The nanobody studied here covers a helix of the bacterial small ribosomal subunit protein uS10, along with the loops at either end of it and a neighbouring strand. This surface mixes hydrophobic side chains, charged groups and exposed backbone.

Target sequence: MAKQKIRIRLKAYDHKILDQSAEKIVDTAKRSGANVSGPIPLPTEKAVYTILRAVHKYKDSREQFEMRTHKRLIDILNPTPQTVDALMRLDLPSGVDIEIKL

Starting nanobody: EVQLVESGGGLVQPGGSLRLSCAASGFIFSFAWMSWVRQAPGKGLEWIGRITSSGSADYNPSLQSLVTISRDNSKNTLYLQMNSLRAEDTATYYCARELYIRRHELDYWGQGTTVTVSS

This is the structural model for those sequences.
Amino acid sequence: MAKQKIRIRLKAYDHKILDQSAEKIVDTAKRSGANVSGPIPLPTEKAVYTILRAVHKYKDSREQFEMRTHKRLIDILNPTPQTVDALMRLDLPSGVDIEIKL
Amino acid sequence: EVQLVESGGGLVQPGGSLRLSCAASGFIFSFAWMSWVRQAPGKGLEWIGRITSSGSADYNPSLQSLVTISRDNSKNTLYLQMNSLRAEDTATYYCARELYIRRHELDYWGQGTTVTVSS
């Protein structure tokens, strides 16, 4: 039968803090005795925003900028309550969004 | 769906003891940090304490000598033992689940169980 796992999805606009956070999660889980699969990069999500620059109206223009959301997937296999406690105590940067499936 | 159902409230005499229970369902209880919170009539919320997944408890320093939090993961049940109760402990008592990683916010609450300390 399937063993228990914790699936963690990380999302960030800054891939550097994303990878640092993923490393912290992996290291923490490994130190608690759990097996870890990942971090696996997931497809980058892109959003394009258009802003109209109409101040003073001498020259109207559209500006586009894009926001890329980088994503990583981590599976923690056979976690223990101690694994969960260690993960709960992690201090991760505010720019990283975390989604967990137990 | 996540459900938390408190029980065990009622009328108790000053100096008495009471154990409250919180039955949990809809999530893996053994992987959750859990808290107790109370609200006396006409007062704000007062955090009582929390218990981690591994069973370690942290308490509000002002209540530490009066309460003990425990859990039975085999029964998906959280407990609050209260001793030497006084009239000021009259309140509605809630159990709540703490969000996983990062925010440490209480995301699901029970409906509460009322404790009245009176002769």

Residues are numbered sequentially along each chain, without an antibody numbering scheme. Nothing was measured in a laboratory: every structure is a prediction, and every effect is judged by computation. Each round edits the incumbent, the best design so far.

## Round 1: Ser30 and Glu98

What happens when the binder takes S30L in CDR1 and E98N in CDR3?

The pair is predicted to boost binding, and both edits carry forward. Leu30 rests against target Pro81, which serine only grazed, while Asn98 largely gives up glutamate's contact with target Met88. Elsewhere, binder Arg103 engages Met88, binder Tyr100 replaces Phe31 against target Leu102, and binder Ile101 leaves target Leu87. Better hydrophobic cover of the proline may help, but neither edit is tested alone.

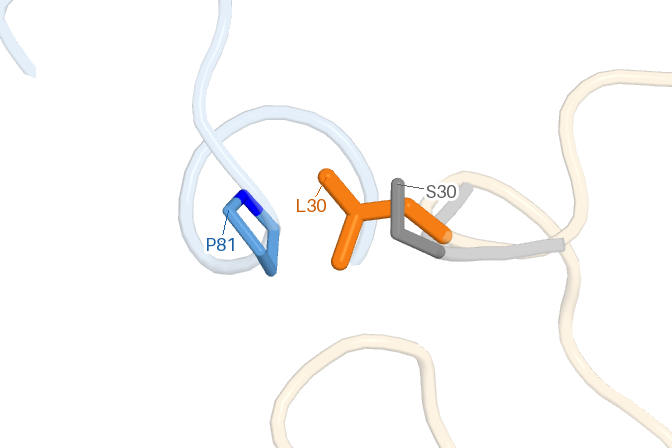
S30L beside target Pro81, with the old side chain in gray, the new one in orange and the target in blue. Here and below, any dashes link polar atoms that lie close in one sampled model; the text follows the consensus of the predictions, so the two can differ.

## Round 2: Trp33 and Arg102

How does the binder fare with W33V in CDR1 and R102W in CDR3?

The modelled interaction gets much weaker, so the incumbent stays. Its Trp33 hydrogen-bonds to target Asp85 and lies against Met88 and Arg89, while its Arg102 bonds to the target backbone at Leu92, Pro93 and Val96. The variant cannot be placed reliably. Valine lacks tryptophan's broad face and tryptophan lacks arginine's spread of hydrogen-bond donors, so either edit could be responsible.

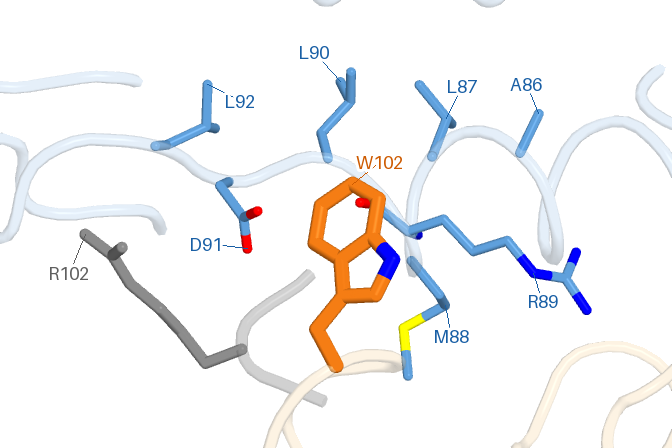
R102W laid onto the earlier design's pose, beside the target stretch from Ala86 to Leu92.

## Round 3: Trp33 and Ser53

What follows from combining W33F with S53G in CDR2?

This combination is predicted to be severely damaging and is dropped. In the incumbent, Ser53 touches target Pro81 and Val84, and its backbone bonds to Asp85. No dependable complex emerges for the variant. Phenylalanine cannot make tryptophan's hydrogen bond, and glycine may loosen the loop, but their effects cannot be separated.

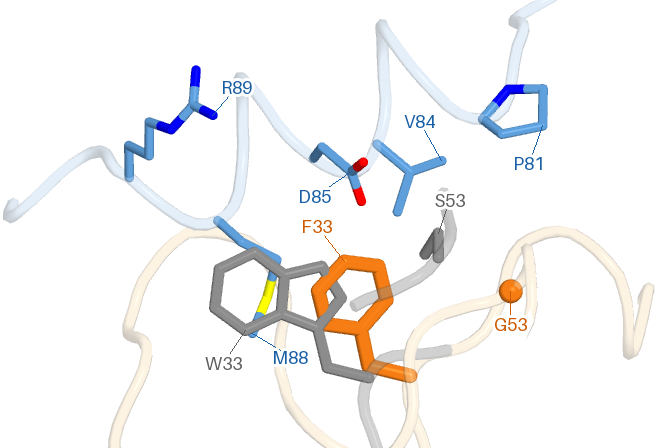
W33F and S53G with target Pro81, Val84, Asp85, Met88 and Arg89.

## Round 4: Leu99 and Arg103

What is the effect of L99K and R103A, both in CDR3?

Together they are expected to enhance affinity, and the variant becomes the incumbent. Lys99, like leucine before it, only brushes target Met88. Ala103 still touches Met88 but loses arginine's contact with target Arg89, its bonds to the backbone of Met88 and Leu90, and its salt bridge to Asp91. These contacts do not explain the gain.

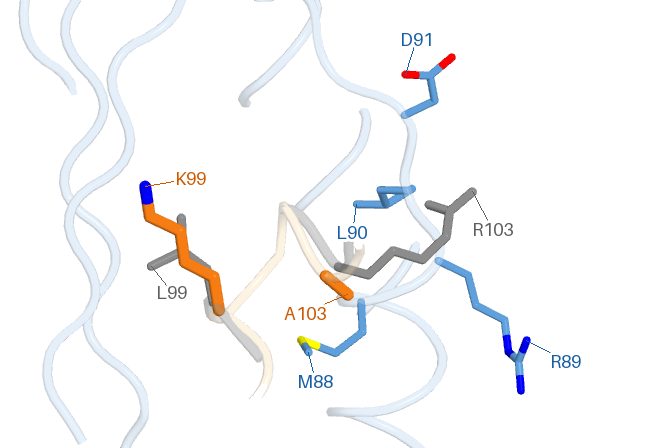
R103A and L99K near target Met88, Arg89, Leu90 and Asp91.

## Round 5: Trp33

What does W33A do by itself?

It is predicted to diminish binding sharply and is not kept. The model finds no convincing placement for the variant. A methyl group presumably cannot stand in for a ring system that spans target Asp85, Met88 and Arg89, and here no second edit shares the blame.

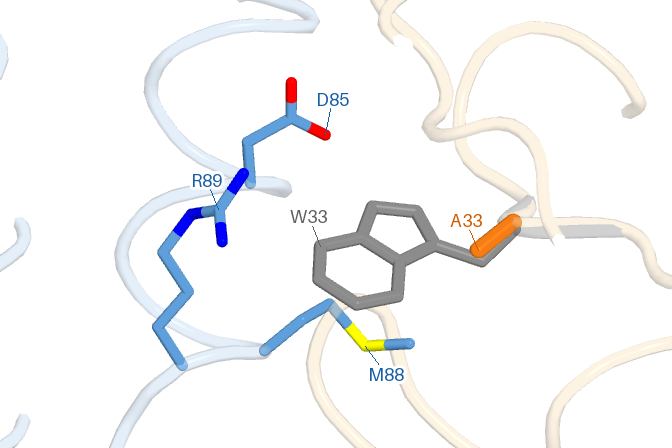
W33A laid onto the earlier design's pose, with target Asp85, Met88 and Arg89.

## Round 6: Ser54 and Arg102

How does S54R in CDR2, paired with R102L, compare with the incumbent?

The modelled interaction becomes far weaker, and both edits are discarded. The incumbent's Ser54 hydrogen-bonds to target Asp85 through both side chain and backbone. Arginine might in principle pair with that aspartate, but no trustworthy arrangement appears. Its bulk could be at fault, as could leucine's inability to replace binder Arg102's bonds to the target backbone.

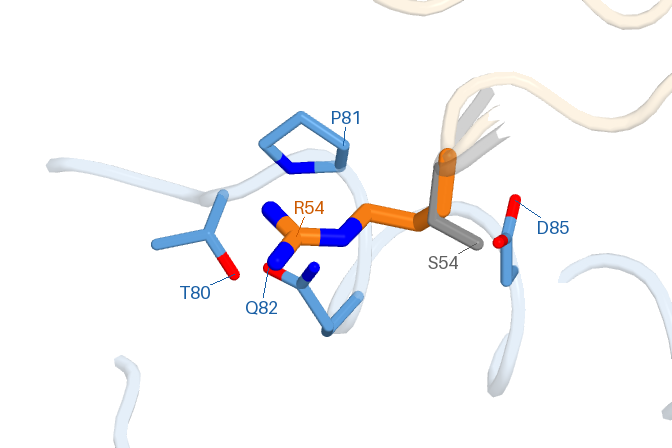
S54R laid onto the earlier design's pose, near target Thr80, Pro81, Gln82 and Asp85.

## Round 7: Ser54 and Arg102

What if S54K accompanies R102L instead?

This pair is also expected to reduce affinity greatly, leaving the incumbent in place. The binding geometry is again uncertain. The shared loss of binder Arg102 is a plausible cause, although a long, positive side chain may also be a poor substitute for serine beside target Asp85.

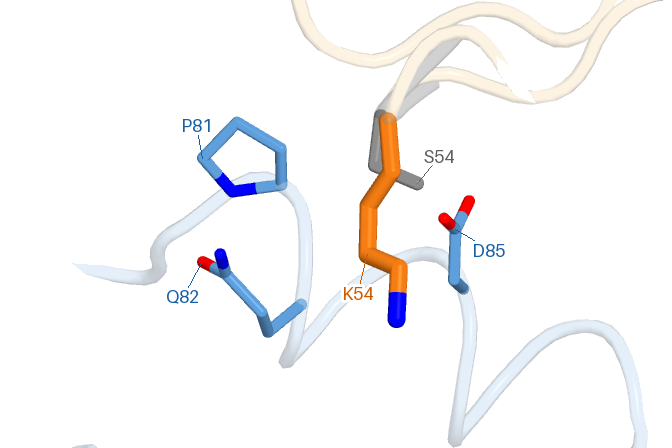
S54K with target Pro81, Gln82 and Asp85.

## Round 8: Ser53

How does the design respond to S53L alone?

The edit is predicted to be highly damaging and is rejected. Binder Ser53 sits close against the target helix at Pro81, Val84 and Asp85. Leucine may be hard to accommodate there with the rest of the binder unchanged, though the variant yields no reliable structure to confirm this.

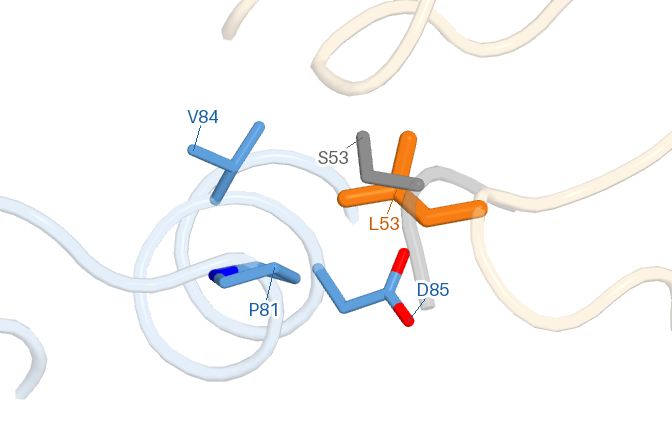
S53L beside target Pro81, Val84 and Asp85.

## Round 9: Ser53 and Ile101

What happens when S53L comes with I101L in CDR3?

The modelled interaction is weaker than the incumbent's, so neither edit is kept. Leu53 retains serine's contacts and also presses on target Asp85. Leu101 keeps target Ile98 and Ile100, reaches Ile8, Leu87 and Leu92, and forms backbone bonds with Asp91 and Leu92. However, binder Leu30 loses target Pro81, and binder Phe31 loses target Pro79 and Thr80. The setback is smaller than with S53L alone, suggesting that I101L partly compensates through its wider contacts.

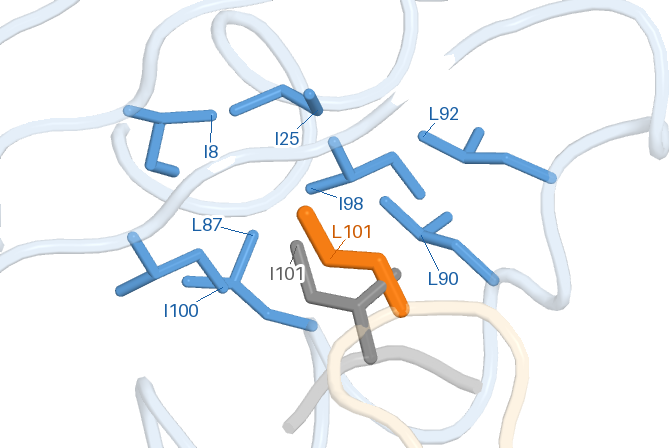
I101L among target Ile8, Ile25, Leu87, Leu90, Leu92, Ile98 and Ile100.

## Round 10: Trp33 and Ala103

Where do W33E and A103V leave the design?

They are predicted to diminish binding steeply, and the incumbent stands. No credible complex is modelled, so it is unclear whether valine keeps alanine's contact with target Met88. Glutamate is the likelier culprit, since it removes the aromatic face and would bring a negative charge near target Asp85.

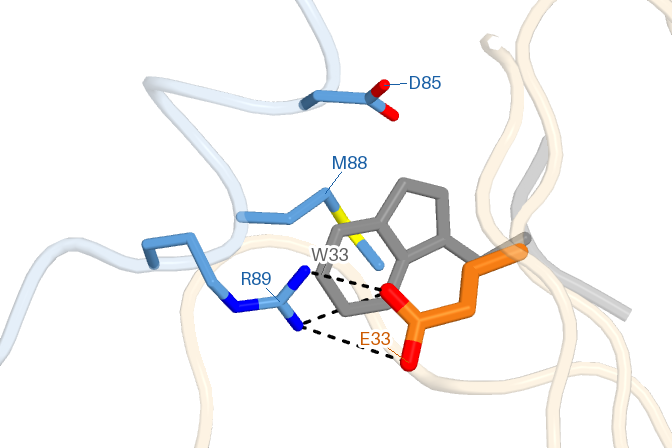
W33E with target Asp85, Met88 and Arg89.

## Round 11: Tyr100

What does Y100L in CDR3 change?

It is expected to reduce affinity and is set aside. Binder Tyr100 lies against target Met88, Ile100 and Leu102, whereas leucine misses Leu102. Binder Ile101 gains target Leu87 and Leu92, but binder Phe31 loses target Pro81. The lost reach to the target's terminal leucine may account for the decline.

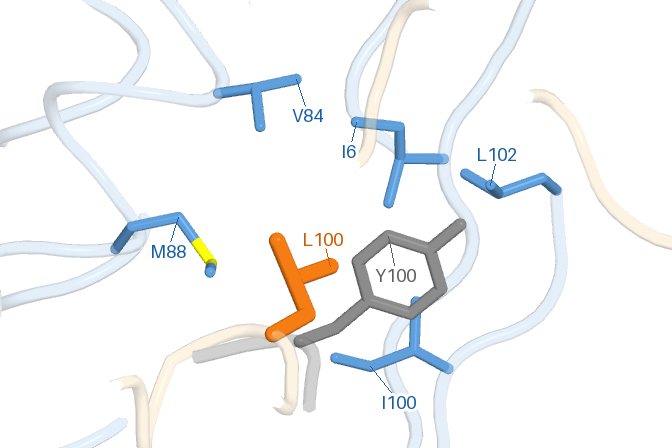
Y100L with target Ile6, Val84, Met88, Ile100 and Leu102.

## Round 12: Ala103

What comes of A103R, which returns arginine to this CDR3 position?

The modelled interaction gets stronger, giving a new incumbent. Alanine touched only target Met88. Arginine lies along Met88 and Arg89, bonds to their backbone and that of Leu90, and forms a salt bridge with Asp91, all of which probably helps. Binder Arg102 also settles against target Leu92, while binder Tyr100 leaves Met88.

This design differs from the round 1 incumbent only by L99K, so the gain in round 4 appears to have come from lysine, despite the loss of arginine.

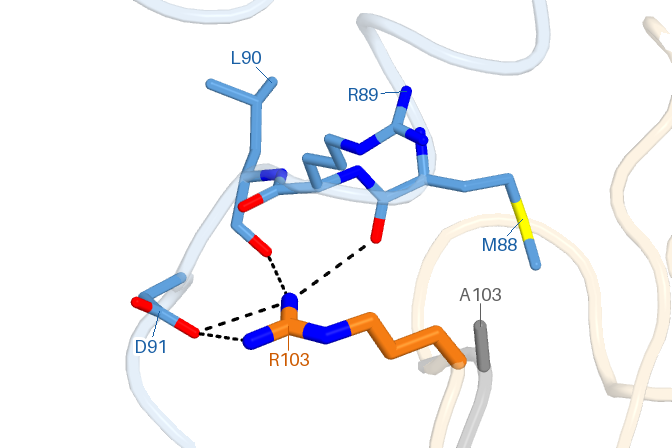
A103R beside target Met88, Arg89, Leu90 and Asp91.

## Round 13: Trp33

How does W33Y, an exchange of one aromatic residue for another, turn out?

It is predicted to be very damaging and goes no further. Tyrosine offers both a ring and a hydrogen-bond donor, yet the variant has no well-defined position on the target. The size and shape of tryptophan's indole seem to matter for covering target Asp85, Met88 and Arg89.

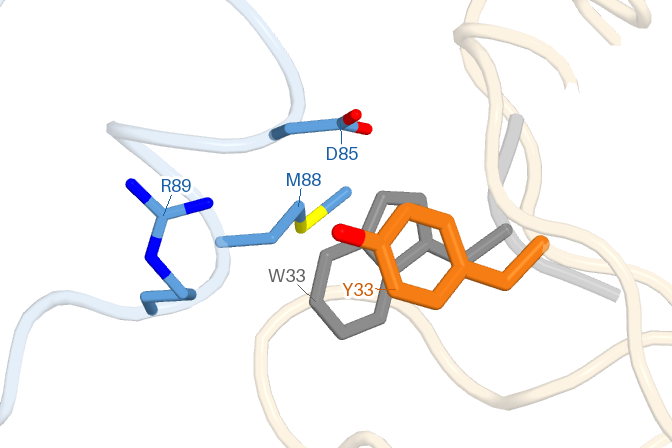
W33Y with target Asp85, Met88 and Arg89.

## Round 14: Ser54 and Tyr100

What results from S54G together with Y100P?

The pair is predicted to be tolerated, with essentially no change, and the incumbent is retained. Gly54 keeps the backbone bond to target Asp85 but lacks serine's side-chain bond. Pro100 touches target Ile100 and Leu102, as tyrosine did. Binder Ile28 gains target Leu102, and binder Phe31 loses target Pro81. Neither the serine hydroxyl nor the tyrosine ring looks essential, although opposing effects could be cancelling.

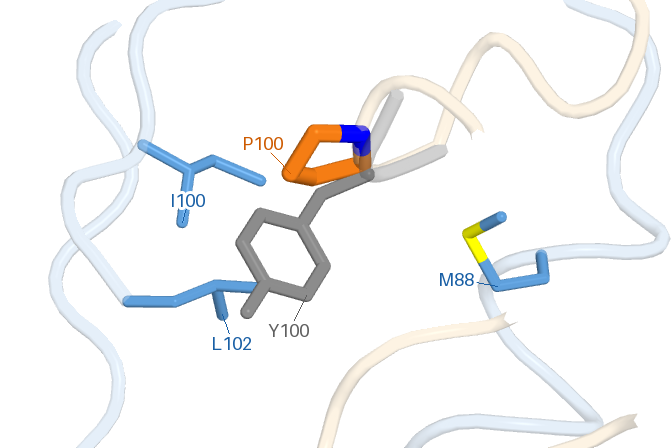
Y100P near target Met88, Ile100 and Leu102.

## Round 15: Ser53

What is the consequence of S53F?

A large loss of affinity is expected, and the edit is dropped. The incumbent's Ser53 touches target Pro81 and bonds through its backbone to Asp85. The variant cannot be positioned with any certainty, but a phenyl ring would plausibly crowd the helix, in line with the results for leucine.

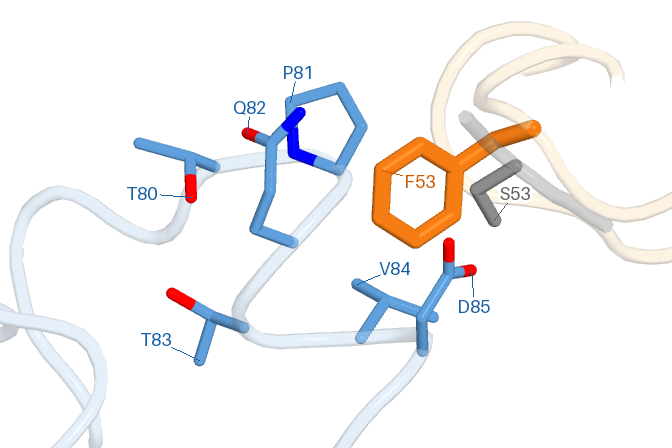
S53F laid onto the earlier design's pose, beside the target stretch from Thr80 to Asp85.

## Round 16: Ser53 and Ser54

How do the adjacent edits S53T and S54I fare?

They are predicted to be advantageous, and both are kept. Thr53 keeps serine's contact with target Pro81, adds Val84, and hydrogen-bonds to the backbone of Pro81 and Asp85. Ile54 trades serine's bonds to Asp85 for close contact with target Gln82 and Asp85. Binder Trp33 also loses its bond to Asp85. A snugger fit may outweigh the lost bonds, though neither edit can be credited separately.

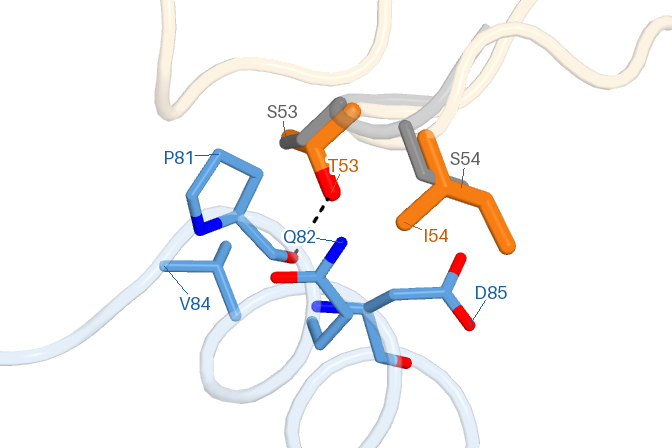
S53T and S54I with target Pro81, Gln82, Val84 and Asp85.

## What the predictions favor

The round 16 design is the best overall, with a confidently modelled interface and predicted binding far stronger than the start's. It carries S30L, S53T, S54I, E98N and L99K.

Final nanobody: EVQLVESGGGLVQPGGSLRLSCAASGFIFLFAWMSWVRQAPGKGLEWIGRITTIGSADYNPSLQSLVTISRDNSKNTLYLQMNSLRAEDTATYYCARNKYIRRHELDYWGQGTTVTVSS

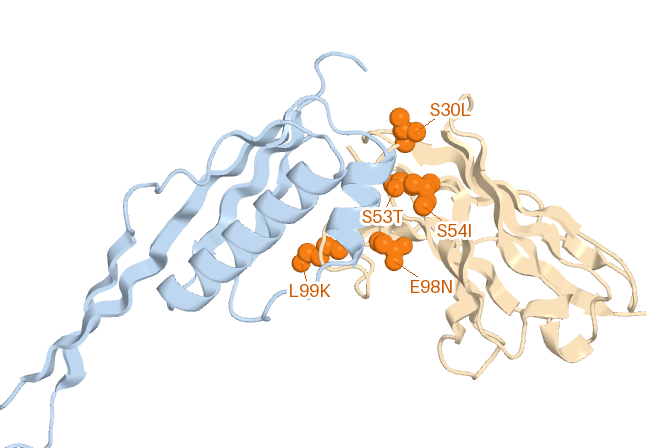
The whole final complex, with the target in pale blue, the binder in pale orange and side chains that differ from the start as orange spheres.

Along the target helix, the predictions favor tryptophan at binder position 33, apparently more for its broad face than for its hydrogen bond. They favor hydrophobic Leu30 and Phe31 around target Pro81, and a small serine or threonine at binder position 53, with Thr53 and Ile54 the best pairing tried.

In CDR3, the preferred design has a residue at position 100 that reaches target Leu102, and an aliphatic side chain at 101 against target Ile98 and Ile100. Arginines at binder positions 102 and 103 donate hydrogen bonds to exposed target backbone, and the latter pairs with target Asp91, though only Arg103 is tested alone. Binder Lys99 is favored for reasons the contacts leave open.

The predictions argue against replacing binder Trp33, even with another aromatic residue, against bulky side chains at binder position 53 and against leucine at 100. Less certainly, they also argue against giving up the binder's Arg102.